Researcher: A tryptophan sits on a helix of the target, a phosphoglycerate mutase family protein from Aquincola, and a 76-residue minibinder is modelled against the surface around it.

The target sequence is MTHIMLIRHAEKPEDEADLSLSPRGWQRAGALVRFFAPVDAAAVRRHIEQPGHVFAARATDEHPSPRPRLTVEPLAEELGLQVDERFSASEPVSHVAQVLRLLSGPVVVSWRHDELPALANALLGREEAPTRWPDHRFDLVWVVHRTPGGWNFTQVPQRVLPGDATQGIARRLRSAAA

The starting design is MTREELLEELRRLAGIEDEEEFYEEAIRLYEEAREDFEEDPLKILAKAYGYLESPSDRRDFARIFIAFTRERRARR

A model of the two together, with the target as the first chain:
Amino acid sequence: MTHIMLIRHAEKPEDEADLSLSPRGWQRAGALVRFFAPVDAAAVRRHIEQPGHVFAARATDEHPSPRPRLTVEPLAEELGLQVDERFSASEPVSHVAQVLRLLSGPVVVSWRHDELPALANALLGREEAPTRWPDHRFDLVWVVHRTPGGWNFTQVPQRVLPGDATQGIARRLRSAAA
Amino acid sequence: MTREELLEELRRLAGIEDEEEFYEEAIRLYEEAREDFEEDPLKILAKAYGYLESPSDRRDFARIFIAFTRERRARR
């Protein structure tokens, strides 16, 4: 089965002129190497698979930060993979989803939080992902994976740095009294 | 230097208790890594961090990220 594992780029510095990662962001980028490619079978996380493809939202004049690439570059290099930057976050999500669903093997996608809900829903073919990825969350994986019954959505907390949350992002229920 | 030698240098750096000695050594190692690998030392450090097995080692390496980030900014 093929897993498409979506992440937000790692933490950014408070200095808006600094387009790189913060110290914590670089720690996360490093920790993601063994998170996605564990050497110990006991460290394997459910729904997390070693990627055969790594995508990052390309920096553009509109969104000049290379943080999506920086976040996954240590992982890609360890695995002998190139970071695929053919799409910016401005690319229509239907086109991105179409390409990602056709890939053989698991995929990691490092993206911007503003566009992650739409991308996840395009991959699923329905509206199921949380409507927003919060500004303060960098520590989560949204997994879209194929089963015999269709495409499924799962949230996996990374839990790779001190202070990382243990829960995903709550989806609003249509009715709390349901 | 090799990746293993760099890991040993980073472990030695992480163990330096004197703050001034720590930052002096961090600056030296930053430049050596940059020159030897022709690569961003923060990315090199991130890859090394990914190989650490224990929480204690990961905690000890955290301040190196701060030091390397300061040095990178100082060179801009």
């Amino acid at each position: 089965m093929t897993h498409i594992m979506l992440i937000r780029h790692a933490e950014k510095p408070e200095d808006e002129a600094d387009l790189s990662l913060s110290p914590r962001g670089w720690q996360r980028a490093g920790a993601l190497v063994r998170f996605f490619a564990p050497v110990d079978a006991a460290a394997v996380r459910r729904h997390i698979e070693q990627p055969g493809h790594v995508f990052a939202a390309r920096a553009t004049d509109e969104h000049p930060s290379p943080r999506p690439r920086l976040t996954v570059e240590p992982l890609a290099e360890e695995l002998g993979l190139q970071v695929d930057e053919r799409f910016s976050a401005s690319e229509p999500v239907s086109h991105v989803a179409q390409v990602l669903r056709l890939l053989s093997g698991p995929v990691v996608v490092s993206w911007r939080h503003d566009e992650l809900p739409a991308l996840a829903n395009a991959l699923l073919g329905r509206e199921e992902a949380p409507t927003r990825w919060p500004d303060h969350r960098f520590d989560l994986v949204w997994v879209v994976h194929r089963t015999p019954g269709g495409w499924n959505f799962t949230q996996v907390p990374q839990r790779v740095l001190p202070g990382d949350a243990t829960q995903g992002i709550a989806r609003r229920l249509r009715s709390a009294a349901a | 230097m090799t990746r293993e030698e760099l890991l040993e240098e980073l472990r030695r750096l992480a163990g330096i208790e004197d703050e001034e000695e720590f930052y002096e050594e961090a600056i030296r190692l930053y430049e050596e890594a940059r020159e030897d690998f022709e690569e961003d030392p923060l990315k090199i450090l991130a890859k090394a961090y990914g190989y650490l097995e224990s929480p204690s080692d990961r905690r000890d390496f955290a301040r190196i990220f701060i030091a390397f980030t300061r040095e990178r900014r100082a060179r801009r």

What does the site look like?

Modeller: The structures and outcomes here all come from prediction, not measurement. The target's W26 lies in a helical stretch with P23, Q27, G30, A31, V33 and R34. Another helical stretch carries P74 and the acidic E73, E77 and E78, while a loop offers D15, D18 and S20. The binder faces these mainly with its third and fourth helices.

Researcher: The first step is A46L in the binder. Where is that variant predicted to stand against the starting design?

Modeller: Far behind. A46, on the third helix, rests against the target's P74, and with leucine the binder has no reliable placement. Alanine offers just a methyl group, so I infer that there is little room here for more.

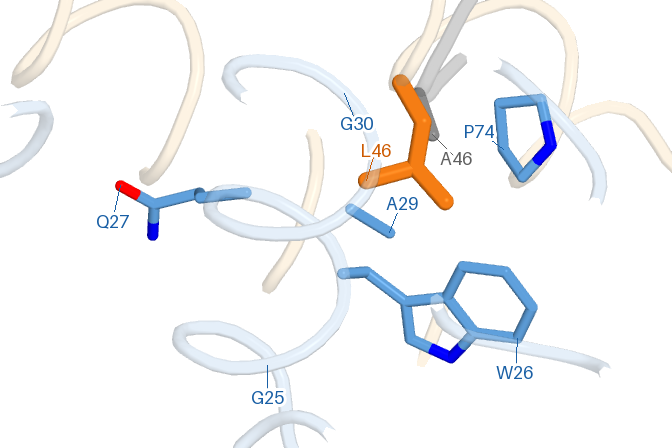
A46L laid onto the earlier design's pose near the target's W26, G30 and P74, with the old side chain gray, the new one orange and target residues blue. Only one of the repeated predictions is pictured each time, with dashes for its possible hydrogen bonds; the text follows the consensus of the predictions, so the two can differ.

Researcher: How does A46Q change predicted binding?

Modeller: It erodes it severely. The alanine's fit against the target's P74 again gives way to an uncertain pose. Glutamine is polar and leucine is not, so their shared bulk is the likelier problem. The starting design remains the working design.

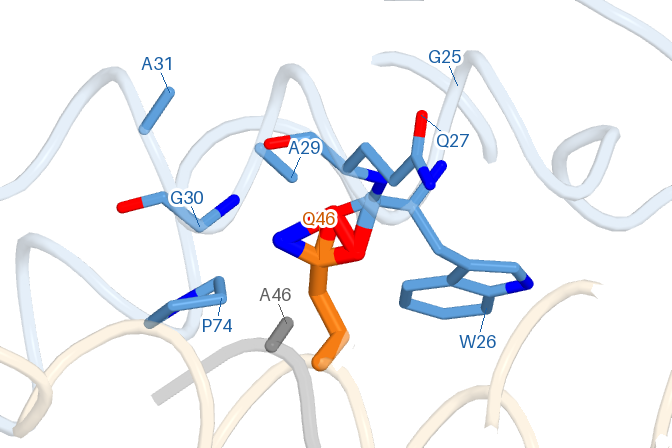
A46Q near the target's W26, G30 and P74.

Researcher: With K47Y, would you expect a stronger or weaker binder?

Modeller: Much weaker, by the prediction. K47, also on the third helix, lies against the target's P74 and forms a salt bridge with E77. Tyrosine touches E77 but loses both the charge pairing and the proline contact. The binder's R3 picks up a bridge to E77, apparently without compensating. This acidic patch seems better served by a flexible, positive side chain.

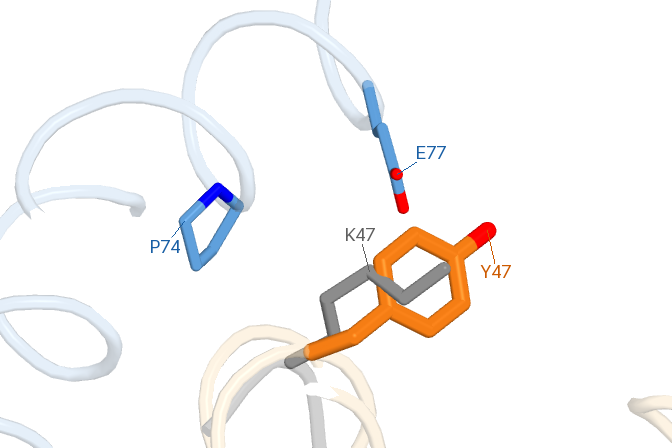
K47Y beside the target's P74 and E77.

Researcher: With R72I, would the modelled binder hold the target more firmly?

Modeller: No, far less firmly. R72, on the fourth helix, hydrogen bonds to S20 in the target's loop. Isoleucine is shorter and its side chain cannot make that bond. The variant has no dependable pose, so the importance of that polar reach is an inference.

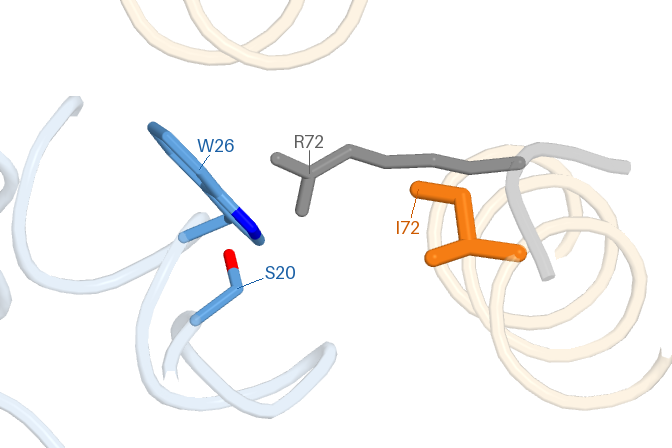
R72I with the target's S20 and W26.

Researcher: Where does Y49D stand against the working design in the predictions?

Modeller: Well behind it. Y49, on the third helix, spreads over the target's Q27, G30 and A31, which aspartate only grazes. The binder's R58 gains a backbone hydrogen bond with Q27 and contact with A31. Glycine and alanine leave a shallow surface that a broad ring can cover, and a short, charged group probably cannot.

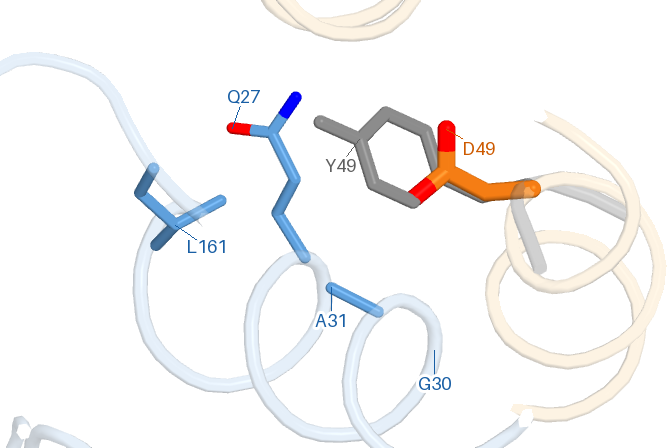
Y49D facing the target's Q27, G30 and A31.

Researcher: What does E39K do to computed binding?

Modeller: It cuts it sharply. E39, in a binder loop, sits near the target's E77, so reversing its charge might look helpful. Yet the lysine finds no lasting partner. The binder's K43 and K47 both lose their bridges to E77, and K47 leaves P74 for E78. Another positive charge may unsettle the neighbouring lysines.

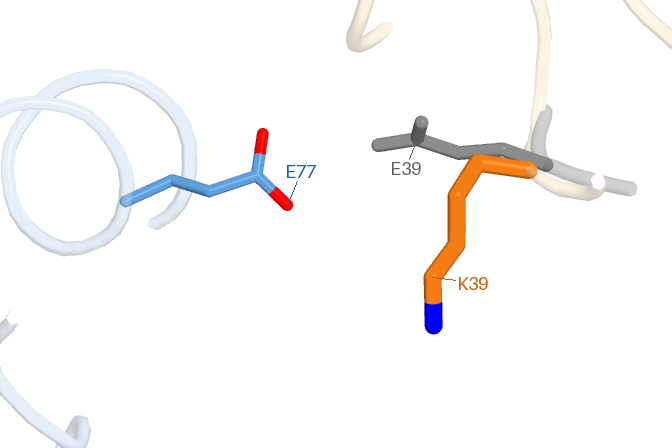
E39K and the target's E77.

Researcher: Is F65L predicted to give a stronger or weaker binder?

Modeller: A far weaker one. F65, on the fourth helix, nestles against the target's P23, W26 and Q27, and leucine retains only W26 and Q27. The binder's A46 gains contact with W26 and its A62 with Q27, but K43 loses W26 and Y49 loses G30 and A31. The flat ring seems to fill this spot in a way that keeps other residues seated.

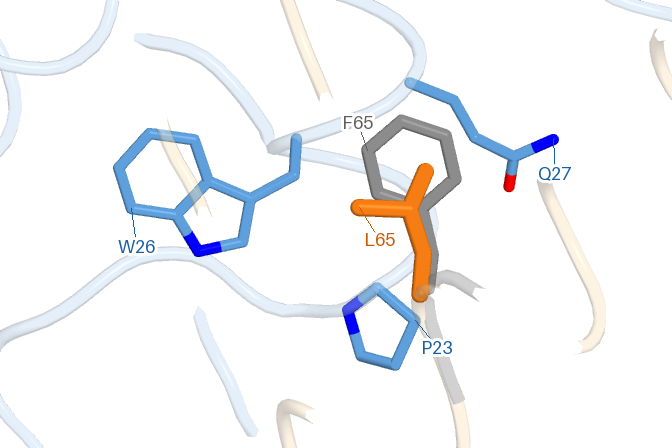
F65L against the target's P23, W26 and Q27.

Researcher: Would G50A give a firmer predicted hold?

Modeller: Yes, a firmer one. G50, on the third helix, only brushes the target's G30, V33 and R34. Alanine settles against V33 and makes a backbone hydrogen bond with R34, although the binder's R73 loses its close fit with the target's D15. The methyl plausibly fills a small gap, and alanine also favors a helix more than glycine does. This variant becomes the working design.

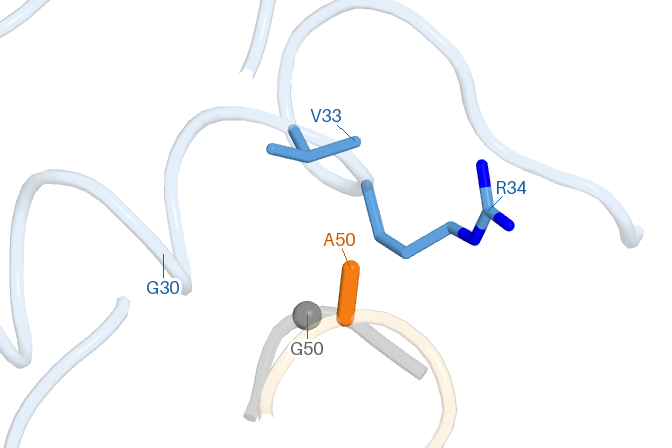
G50A beside the target's G30, V33 and R34.

Researcher: Where does adding F61W leave the design, computationally?

Modeller: Ahead of G50A alone. Neither ring at this position on the fourth helix keeps in touch with the target. Elsewhere, the binder's Y51 gains contact with the target's R34, while R72 gives up a salt bridge to the target's D18. The larger ring may adjust how the binder's helices sit together, but the contacts don't establish the cause. The working design now carries G50A and F61W.

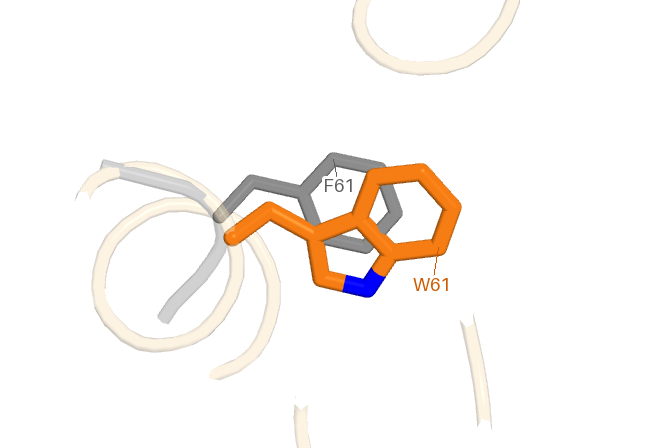
F61W, with no target residue close enough to be drawn.

Researcher: On that background, how does F65L affect predicted binding?

Modeller: It weakens it greatly. Phenylalanine still spans the target's P23, W26 and Q27, whereas the leucine variant has no trustworthy pose. Leucine fares badly on both backgrounds, which suggests that hydrophobicity alone is not enough here.

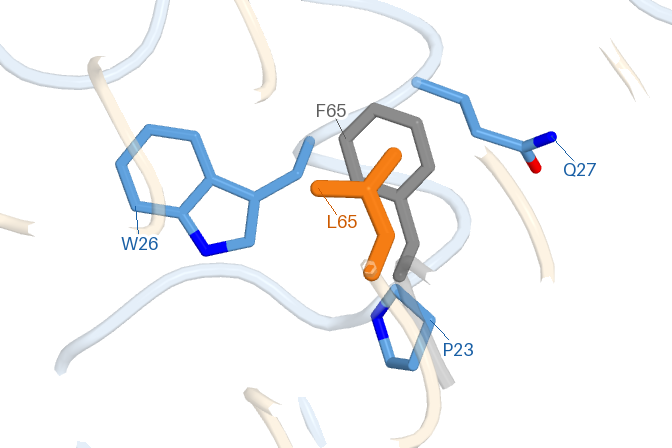
F65L with the target's P23, W26 and Q27.

Researcher: Would you expect L42M to make the binder stronger or weaker?

Modeller: It is predicted to be much weaker. L42, on the third helix, leans on the target's W26, and so does methionine. The binder's R72 regains its bridge to D18 and Y51 loses R34, reversing the shifts seen with F61W. Branched leucine may fit the tryptophan more snugly than flexible methionine, though the contacts hardly account for so large a drop.

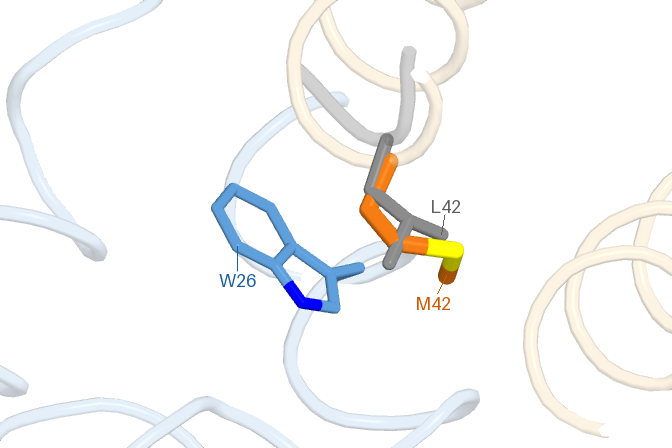
L42M against the target's W26.

Researcher: With Y51K, would the modelled grip be any firmer?

Modeller: No, it is less firm. Y51, on the third helix, lies against the target's R34 and E78 and hydrogen bonds to E78. Lysine forms a salt bridge with E78 and a backbone hydrogen bond with R34, but lacks the ring's snug contact. The binder's A50 gains G30, while K43 loosens against E77 and K47 against E78. An aromatic surface with a hydroxyl seems worth more here than a charge pair.

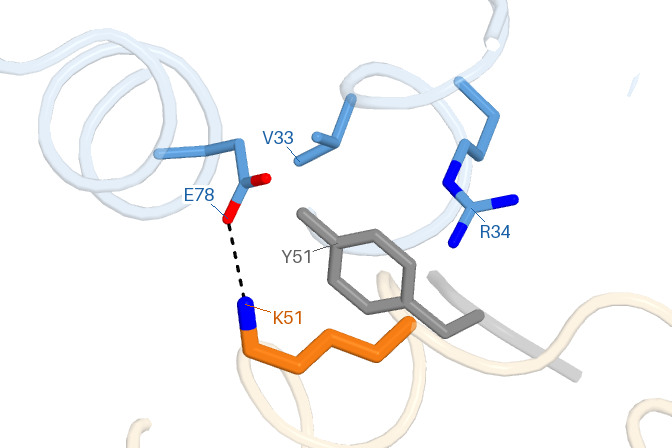
Y51K near the target's V33, R34 and E78.

Researcher: Where is T69S predicted to stand against the working design?

Modeller: Behind it. T69, on the fourth helix, touches the target's P23, and serine keeps that contact. As with L42M, the binder's R72 bridges to D18 and Y51 loses R34. Threonine's extra methyl may help seat the helix against the proline ring.

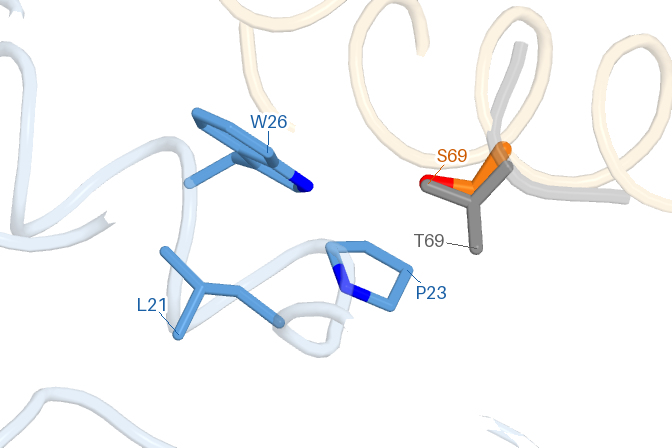
T69S near the target's L21, P23 and W26.

Researcher: How does D40N change computed binding?

Modeller: It lowers it steeply. This binder loop position only skims the target's W26, whether aspartate or asparagine. Further off, the binder's K47 loses contact with E78 and R72 loses its hydrogen bond to S20. Aspartate just before a helix often stabilizes its first turn, so the effect may be indirect, but the local contacts don't explain it.

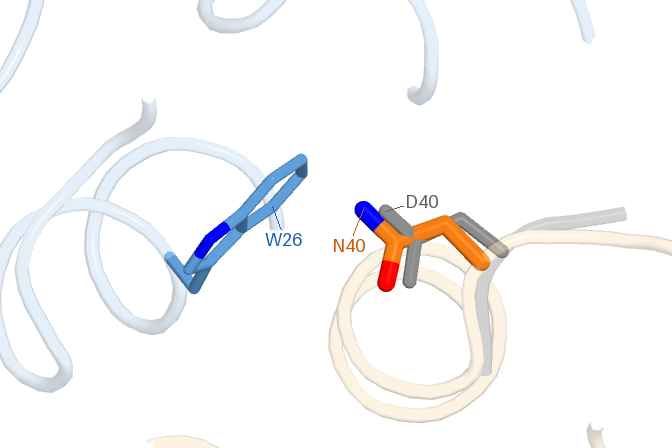
D40N near the target's W26.

Researcher: Does the prediction make F65Y a stronger or weaker binder?

Modeller: Far weaker. Phenylalanine's fit against the target's P23, W26 and Q27 gives way to a pose too uncertain to interpret. Tyrosine adds only a hydroxyl, which may lack room or a partner. Together with the leucine steps, this suggests that the spot selects closely for both shape and nonpolar character.

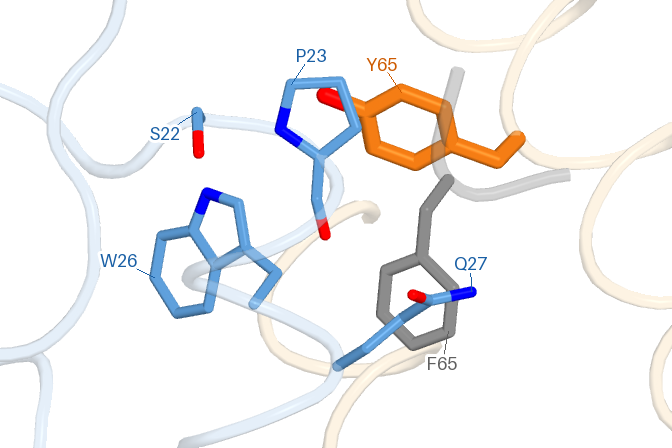
F65Y near the target's S22, P23, W26 and Q27.

Researcher: Which design comes out best overall?

Modeller: The one with the replacements G50A and F61W. It is predicted to bind far better than the start, and its interface is modelled with confidence.

Its sequence is MTREELLEELRRLAGIEDEEEFYEEAIRLYEEAREDFEEDPLKILAKAYAYLESPSDRRDWARIFIAFTRERRARR

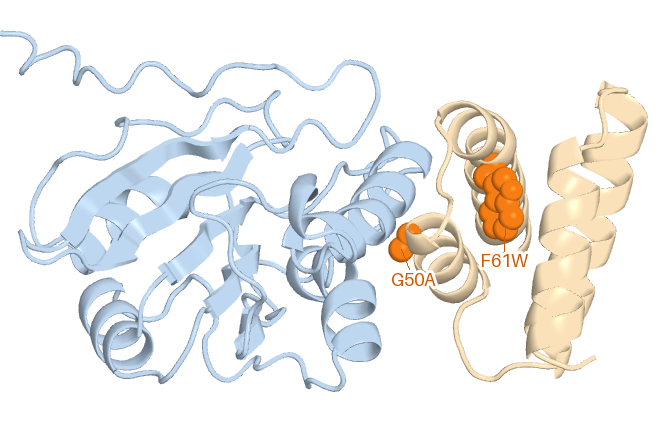
The whole final complex, with the target pale blue, the binder pale orange and the side chains changed by G50A and F61W as orange spheres.

Researcher: What does this target want from a binder?

Modeller: The predictions favor a closely fitted, largely nonpolar centre. That means phenylalanine at binder position 65 against the target's P23, W26 and Q27, leucine at 42 against W26, and threonine at 69 against P23. I66 also touches P23, though no step tests it. Small alanines suit 46, against the target's P74, and 50, against V33. Tyrosines suit 49, over Q27 and G30, and 51, against R34 and E78. Away from the interface, tryptophan is preferred to phenylalanine at 61.

Around that centre, the predictions favor polar reach: the binder's K47 pairing with the target's E77, alongside the untested K43 at E73 and E77, and R72 bonding to S20. They also favor keeping the binder's acidic E39 and D40. They argue against adding bulk at 46, trading either tyrosine for the charged residues tried, removing the positive charge at 47 or 72, and assuming that a similar side chain will do at 42, 65 or 69.